Tuning a nanobody against a bacterial DUF4258 domain-containing protein

The target, a DUF4258 domain-containing protein: MPILERIRYAVREQDYRISAHANEEMSEDYLTSEDVEKILLSGQIKKRFSRDPRGTRYEIAGKSTDGRRANVVCRFLPSQVLSIITAFVEEKDRE

The starting binder, a 114-residue nanobody: QVQLQESGGGLVQAGGSLRLSCAASGSISTFDYAGWYRQAPGKQREFVAISLIRRTTYAGSVKGRFTISRDNAKNTVYLQMNSLEPEDTAVYYCNVLVLGREYWGQGTQVTVSA

In silico complex, binder last:
């Protein structure tokens, strides 16, 4: 299964969690868990960070419900649960 | 490829109700999400409502008045609009995600007279 399909499957199954750091950054950019889900379901892999000893991180670029360009960084935990590490709006769409 | 057809728009007096439908045809699978956006003349398109798999969210201006729902067997999403106000006047567009691809309808006009 391609990794993006696996990420989307985890979202559909609600088999993910949002880290405390991600919640803080989401609050700063007015992003909700619904926005994270939309970004992951409709977005594309922008970057892969494969040198992390805890596993590869994936940056998914997509759009929030209100149309802002935003990114979600995520990784699969050893439990196979998808962890949302951070989420943020792209610089030029920040207010 | 998926084709979307919105229907149910029209002219209604303030305080009235309309139900919009958006039916998908073509190479169809279950929607990952389905939603409604609207655009009034001279304004940017704005979010109205979205139905994700287990969550539904509304714009603040329509909460309590509008309800989104889906019939997955018919590949159709609905927007029930109650207590309509003149400021709800706009072209309403349905938006769906199917197999990672986003699709938009051509729009249906809703006009709310005072």
């Amino acid at each position: 299964m391609p990794i993006l399909e696996r990420i989307r499957y985890a979202v559909r199954e609600q088999d993910y969690r949002i880290s405390a750091h991600a919640n803080e950054e989401m609050s700063e950019d007015y992003l909700t868990s619904e926005d994270v889900e939309k970004i992951l379901l409709s977005g594309q892999i922008k970057k892969r960070f494969s040198r992390d000893p805890r596993g590869t991180r994936y940056e998914i670029a997509g759009k929030s419900t209100d149309g802002r360009r935003a990114n979600v960084v995520c990784r699969f935990l050893p439990s196979q649960v998808l962890s949302i590490i951070t989420a943020f709006v792209e610089e030029k769409d920040r207010e | 490829q998926v084709q979307l057809q919105e229907s149910g728009g029209g002219l209604v007096q303030a305080g009235g109700s309309l139900r919009l439908s958006c039916a998908a045809s073509g190479s169809i699978s279950t929607f990952d999400y389905a939603g409604w956006y609207r655009q009034a003349p001279g304004k940017q398109r704005e979010f109205v409502a979205i139905s994700l798999i287990r969550r539904t969210t509304y714009a603040g201006s329509v909460k309590g008045r509008f309800t989104i729902s889906r019939d997955n067997a018919k590949n159709t999403v609905y927007l029930q609009m109650n207590s309509l106000e003149p400021e709800d006047t706009a072209v309403y567009y349905c938006n769906v995600l199917v197999l990672g691809r986003e699709y938009w309808g051509q729009g249906t006009q809703v006009t709310v007279s005072a």

The site on the target is mostly helical. R8, V11, R12 and E13 form one stretch, followed by Q14 in a loop, and E34, E37, K38, L41 and S42 form another. Strand residues Q44 and S64 and loop residues T65 and D66 complete it. Numbering runs sequentially along each chain and follows no antibody scheme.

Every structure and binding outcome here is computed, and none has been measured. Each design is made from the best design so far and compared with it. We begin with a nanobody that cannot be reliably placed on the target.

Here's what L52I/I53Y, a pair of swaps in the binder's CDR2, does: it lowers predicted affinity. One swap moves a side-chain branch closer to the backbone, and the other introduces a large aromatic ring. Neither this design nor its parent has a dependable pose, so contacts offer no explanation, and we cannot divide the blame. The starting design stays.

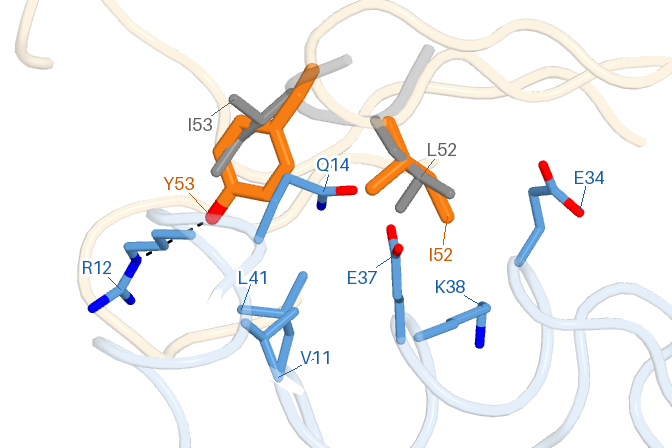
L52I/I53Y near target V11, R12, Q14, E34, E37, K38 and L41, with old side chains gray, new ones orange and target residues blue. Dashes in these pictures mark polar contacts in a single prediction; the text follows the consensus of the predictions, so the two can differ.

After Y33F in CDR1, the binder is predicted to bind more loosely. Phenylalanine keeps the ring of tyrosine but lacks its hydroxyl, which suggests that the hydroxyl is useful. With the placement still uncertain, though, we cannot name a partner for it. Y33 is kept.

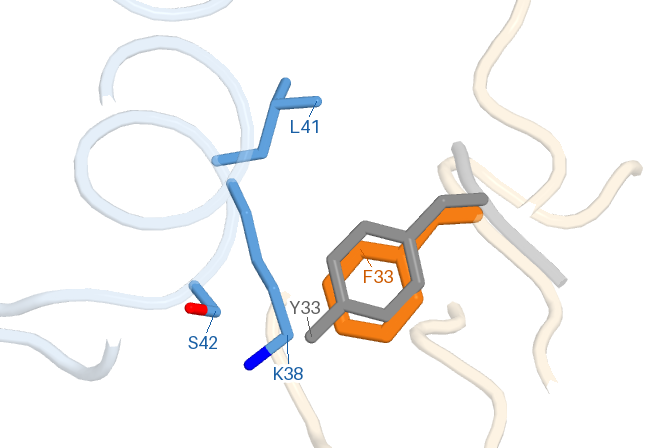
Y33F with target K38, L41 and S42.

Incorporating L52I alone is predicted to boost affinity. The binder now takes up a credible pose, with I52 resting against target E34, E37, K38 and L41. Glutamate and lysine have charged tips but nonpolar stems, so together with leucine they can cradle a hydrophobic side chain. Isoleucine may simply have the better shape for that surface. This becomes the best design so far, and it points to I53Y as the liability in the earlier pair.

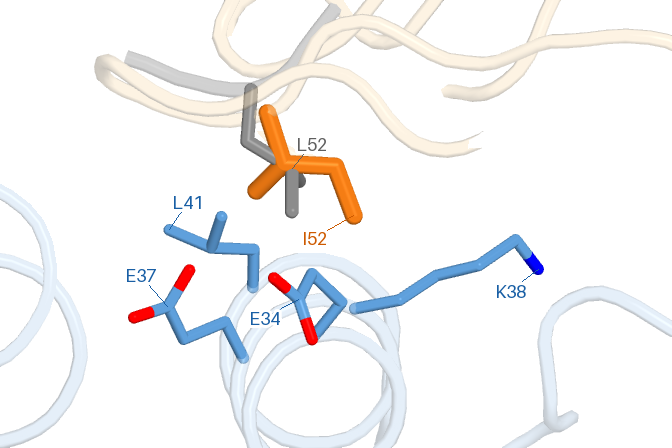
L52I with target E34, E37, K38 and L41.

Relative to the best design so far, I53V in CDR2 is expected to bind about the same. Binder I53 lies against target R12, Q14 and L41, while valine, one carbon smaller, reaches only Q14. The extra contacts apparently add little, a reminder that contacts differ in worth. The swap is not adopted.

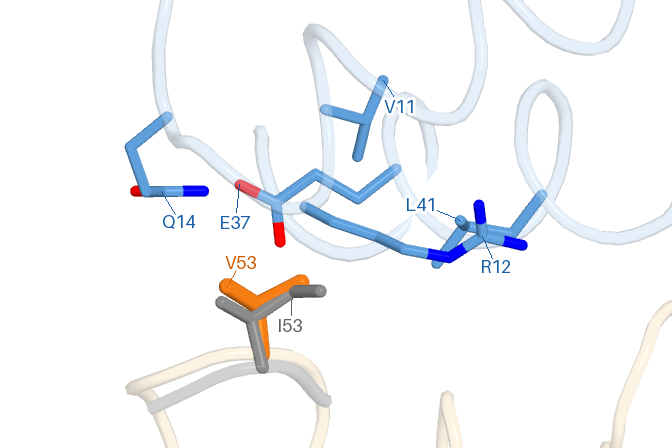
I53V with target V11, R12, Q14, E37 and L41.

The R55S design, another CDR2 change, is seemingly a stronger binder when modelled with the target. Binder R55 forms salt bridges with target E34 and E37, lies along E34 and hydrogen-bonds to target S33. Serine gives up the salt bridges and the bond to S33, but it still touches E34 and hydrogen-bonds to it. Exposed salt bridges compete with water and require a long, flexible side chain to hold still, so a short polar contact may come cheaper. S55 is carried forward.

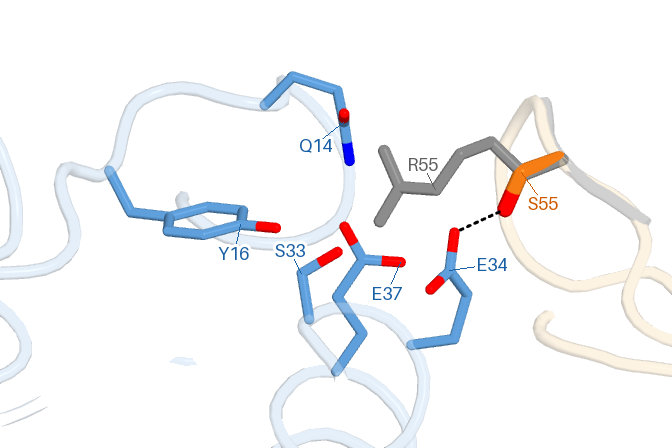
R55S with target Q14, Y16, S33, E34 and E37.

With T57V in place, also in CDR2, predicted binding rises. Binder T57 only grazes target E34, whereas valine sits firmly against it. The two side chains are nearly the same shape, with a methyl in place of the hydroxyl, so the gain plausibly comes from a better match to the glutamate's nonpolar stem. The best design so far now carries L52I/R55S/T57V.

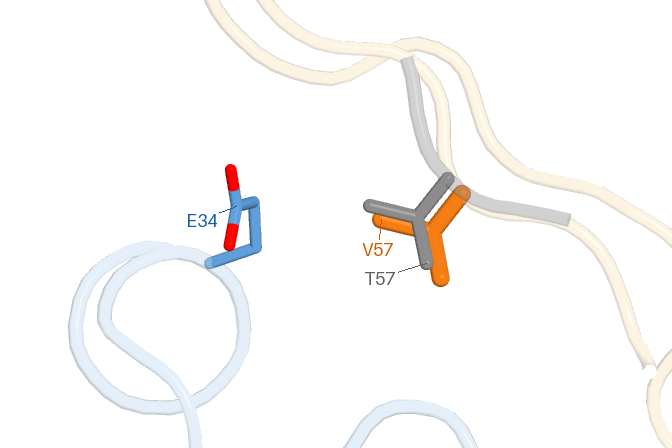
T57V with target E34.

Here's what Y33H does to this binder: it sharply lowers predicted affinity. Binder Y33 lies against target K38 and S42, and with histidine the complex can no longer be modelled with confidence. The smaller, more polar ring may be a poor cover for the lysine's stem. Since phenylalanine also fell short, aromatic character alone seems insufficient. Y33 stays.

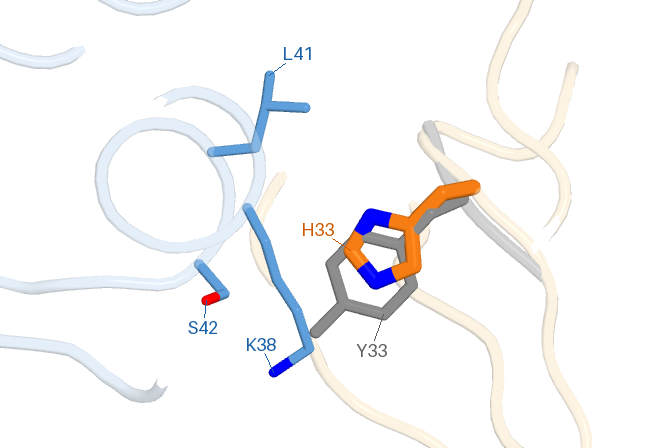
Y33H laid onto the earlier design's pose, with target K38, L41 and S42.

After I52K, the binder is expected to bind far more loosely. The contacts of I52 with target E34, E37, K38 and L41 give way to an uncertain placement. A lysine might look attractive beside those glutamates, but it would also bring positive charge toward K38 and replace a compact hydrophobic group with a flexible chain. The swap is dropped.

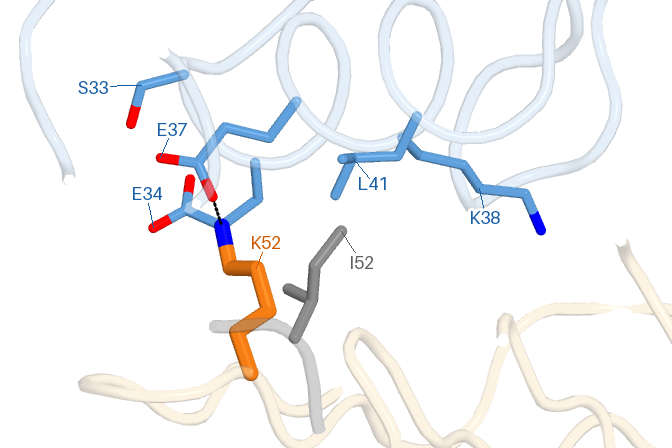
I52K with target S33, E34, E37, K38 and L41.

Incorporating I52L, which restores the original residue, is expected to reduce affinity. Leucine keeps the contact with target E34 but misses E37, K38 and L41, and the neighbouring binder I53 loses touch with target Q14 and L41. Leucine and isoleucine are isomers, so this is a lesson in shape: branching next to the backbone seems to seat both this residue and its neighbour. I52 is retained.

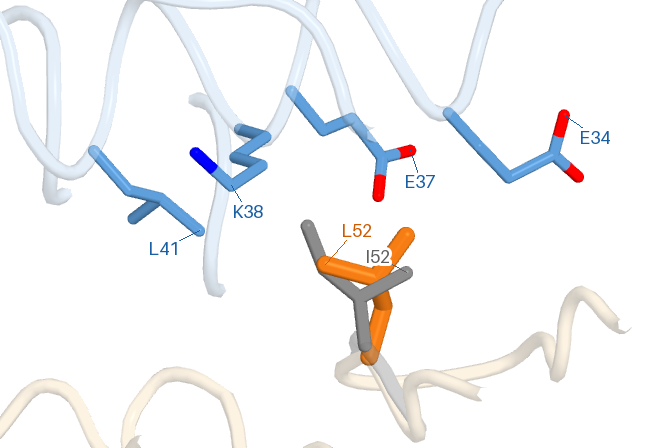
I52L with target E34, E37, K38 and L41.

Relative to the best design so far, D32R/I52F is predicted to bind much worse. Binder D32, in CDR1, forms a salt bridge with target R12 and touches L41, while I52 occupies its usual patch. The new design has no trustworthy pose. Arginine would face R12 with a like charge, and phenylalanine could be too bulky for the patch, but either or both might be responsible. Neither is kept.

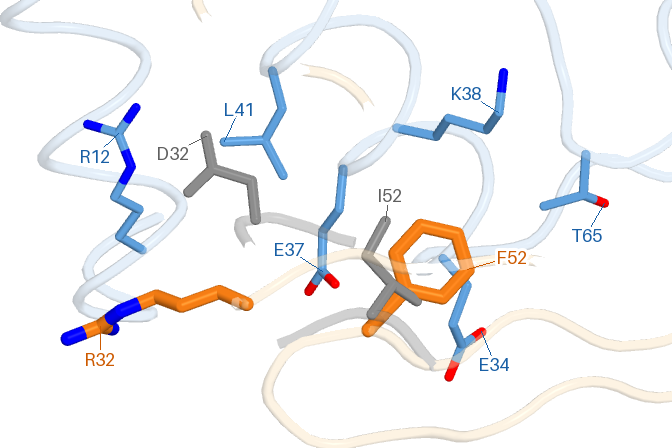
D32R/I52F laid onto the earlier design's pose, with target R12, E34, E37, K38, L41 and T65.

Modelled in the complex, the L97H design is seemingly a weaker binder. Binder L97, in CDR3, contacts target L41 and S42, and histidine holds on to S42 alone. A fairly bulky polar ring may be an awkward neighbour for the hydrophobic L41. The best design so far is unchanged.

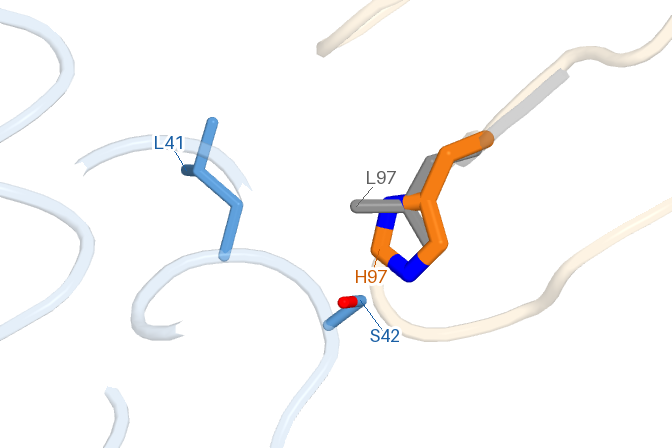
L97H with target L41 and S42.

With D32W/R54N in place, predicted binding falls steeply. Tryptophan cannot make the salt bridge that binder D32 forms with target R12, and it needs much more room beside L41. Binder R54, in CDR2, only brushes target Q14, so D32W is the more natural suspect. That remains a guess, because the swaps come together and leave no reliable pose to inspect. Both are discarded.

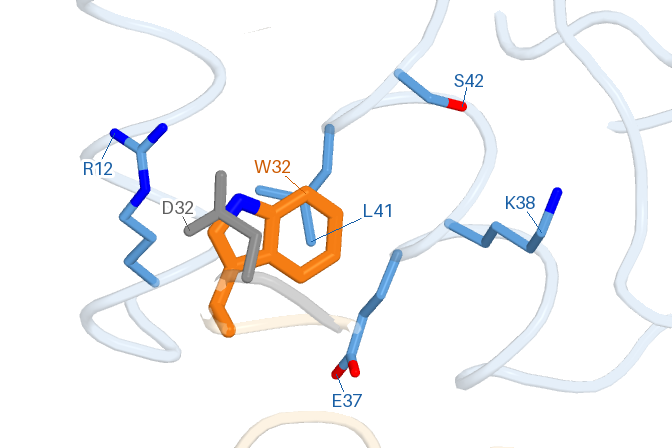
D32W laid onto the earlier design's pose, with target R12, E37, K38, L41 and S42.

Here's what Y33I does to this binder: it greatly lowers predicted affinity. Isoleucine still meets target K38 and picks up L41, but it loses S42. The effects also spread: binder Y37, in the framework, loses its hydrogen bond to the backbone of target T65, and binder I50, in CDR2, comes away from K38. Tyrosine's long, flat, hydroxyl-tipped side chain may help set how the whole binder sits, a role none of its replacements seems to fill. Y33 stays.

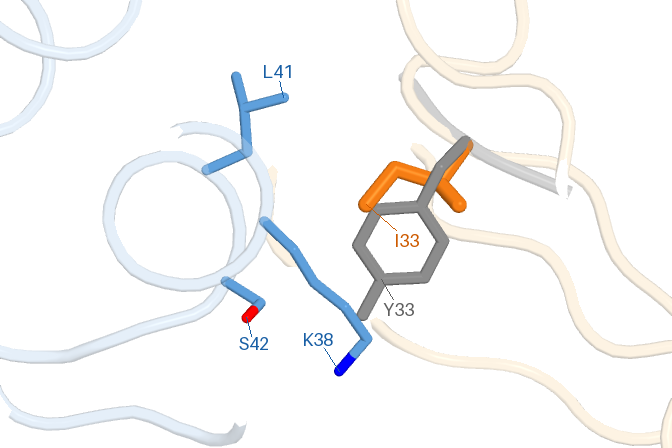
Y33I with target K38, L41 and S42.

After L97K, the binder is predicted to bind much more loosely. Lysine gives up leucine's contact with target S42, but it touches L41 and hydrogen-bonds to its backbone. Elsewhere, binder Y33 gains contact with L41 and framework F47 with target D66. However, the lysine's positive charge lands close to target R8, and that repulsion may outweigh the additions. The swap is not carried forward.

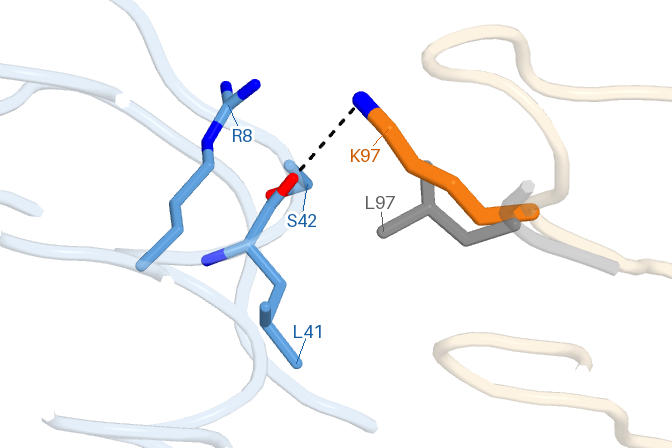
L97K with target R8, L41 and S42.

Incorporating V57H is predicted to reduce affinity substantially. Histidine touches target E34 just as valine does, but binder S55 no longer rests against E34, and binder I50 loses target K38. The larger ring may push the surrounding CDR2 residues out of position. Together with the threonine result, this suggests that position 57 suits something small and nonpolar, and V57 stays.

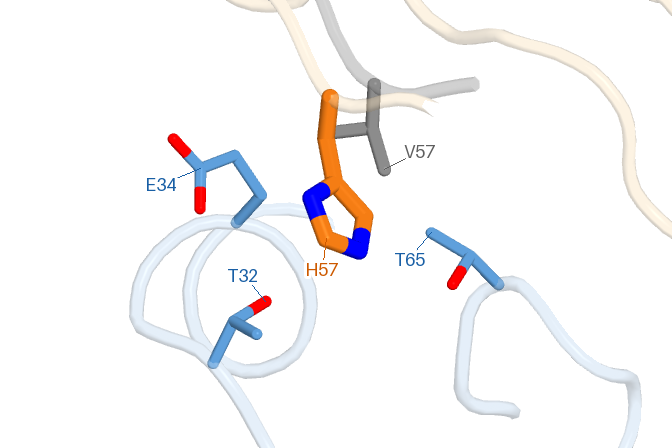
V57H with target T32, E34 and T65.

Relative to the best design so far, I53V/L97A is predicted to bind better. Binder V53 keeps target R12 and Q14 and trades L41 for E37. A97 lets go of L41 and only skims S42. The new contacts appear mostly elsewhere: binder Y33 now reaches L41 and hydrogen-bonds to S42, and binder E102, in CDR3, forms a salt bridge with target K38.

A smaller residue at 97 may let these neighbours settle closer, which would fit the poor showing of the larger histidine and lysine. But I53V was neutral only in an earlier background, and L97A is never tested alone, so the credit belongs to the pair. Both swaps are carried forward.

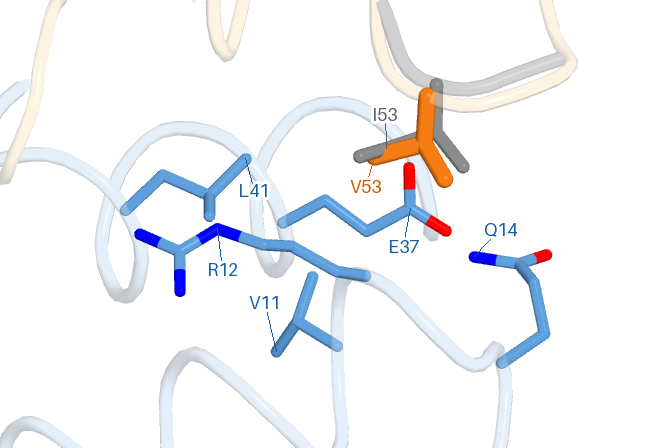
I53V with target V11, R12, Q14, E37 and L41.

The I52S design is seemingly a far weaker binder in the modelled complex. Serine is too short and polar to reproduce the way isoleucine fills the surface formed by target E34, E37, K38 and L41, which may be why no convincing pose remains. I52 is kept.

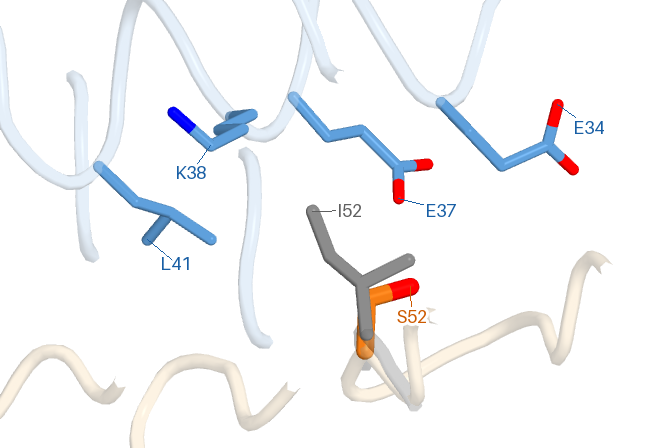
I52S laid onto the earlier design's pose, with target E34, E37, K38 and L41.

The best design overall carries L52I/I53V/R55S/T57V/L97A. It is predicted to bind far better than the start, and its interface is modelled with confidence.

Its sequence: QVQLQESGGGLVQAGGSLRLSCAASGSISTFDYAGWYRQAPGKQREFVAISIVRSTVYAGSVKGRFTISRDNAKNTVYLQMNSLEPEDTAVYYCNVAVLGREYWGQGTQVTVSA

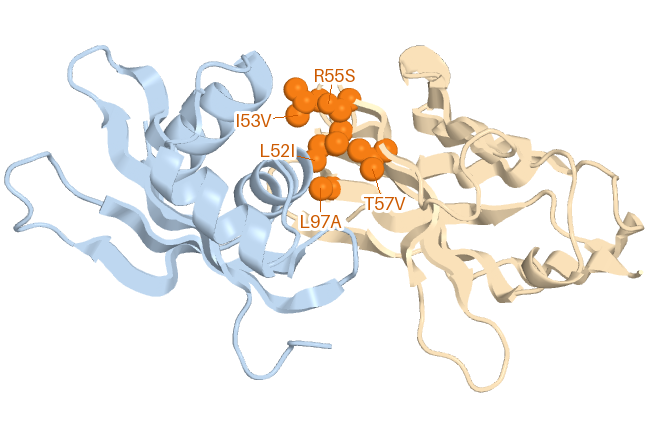
The whole final complex, with the target pale blue, the binder pale orange and the side chains that differ from the start as orange spheres.

So what does this target want from a binder? The predictions favor close, well-shaped cover of its helical face from E34 to S42. Isoleucine at binder position 52 fits against E34, E37, K38 and L41, where leucine, lysine and serine all fare worse. Tyrosine at 33 covers K38 and L41 and offers its hydroxyl to S42, and it outperforms phenylalanine, histidine and isoleucine. Beside target E34, the favored residues are small: a hydrogen-bonding serine at 55 and a nonpolar valine at 57. Valine at 53 and alanine at 97 are favored as a pair.

Around this core, binder D32 pairs with target R12 and binder E102 with target K38. Binder Y37, F47 and I50 meet target T65, with Y37 bonding to its backbone and I50 also touching K38, while binder R54 rests on target Q14. None of these is swapped alone, so their individual worth is less certain.

The predictions argue against positive charge at 52 or at 97, near target K38 and R8, and against polar rings at 57 and 97. More tentatively, they discourage tyrosine at 53 and the loss of aspartate at 32. Throughout, they favor a side chain that lets its neighbours sit well over one that merely adds contacts of its own.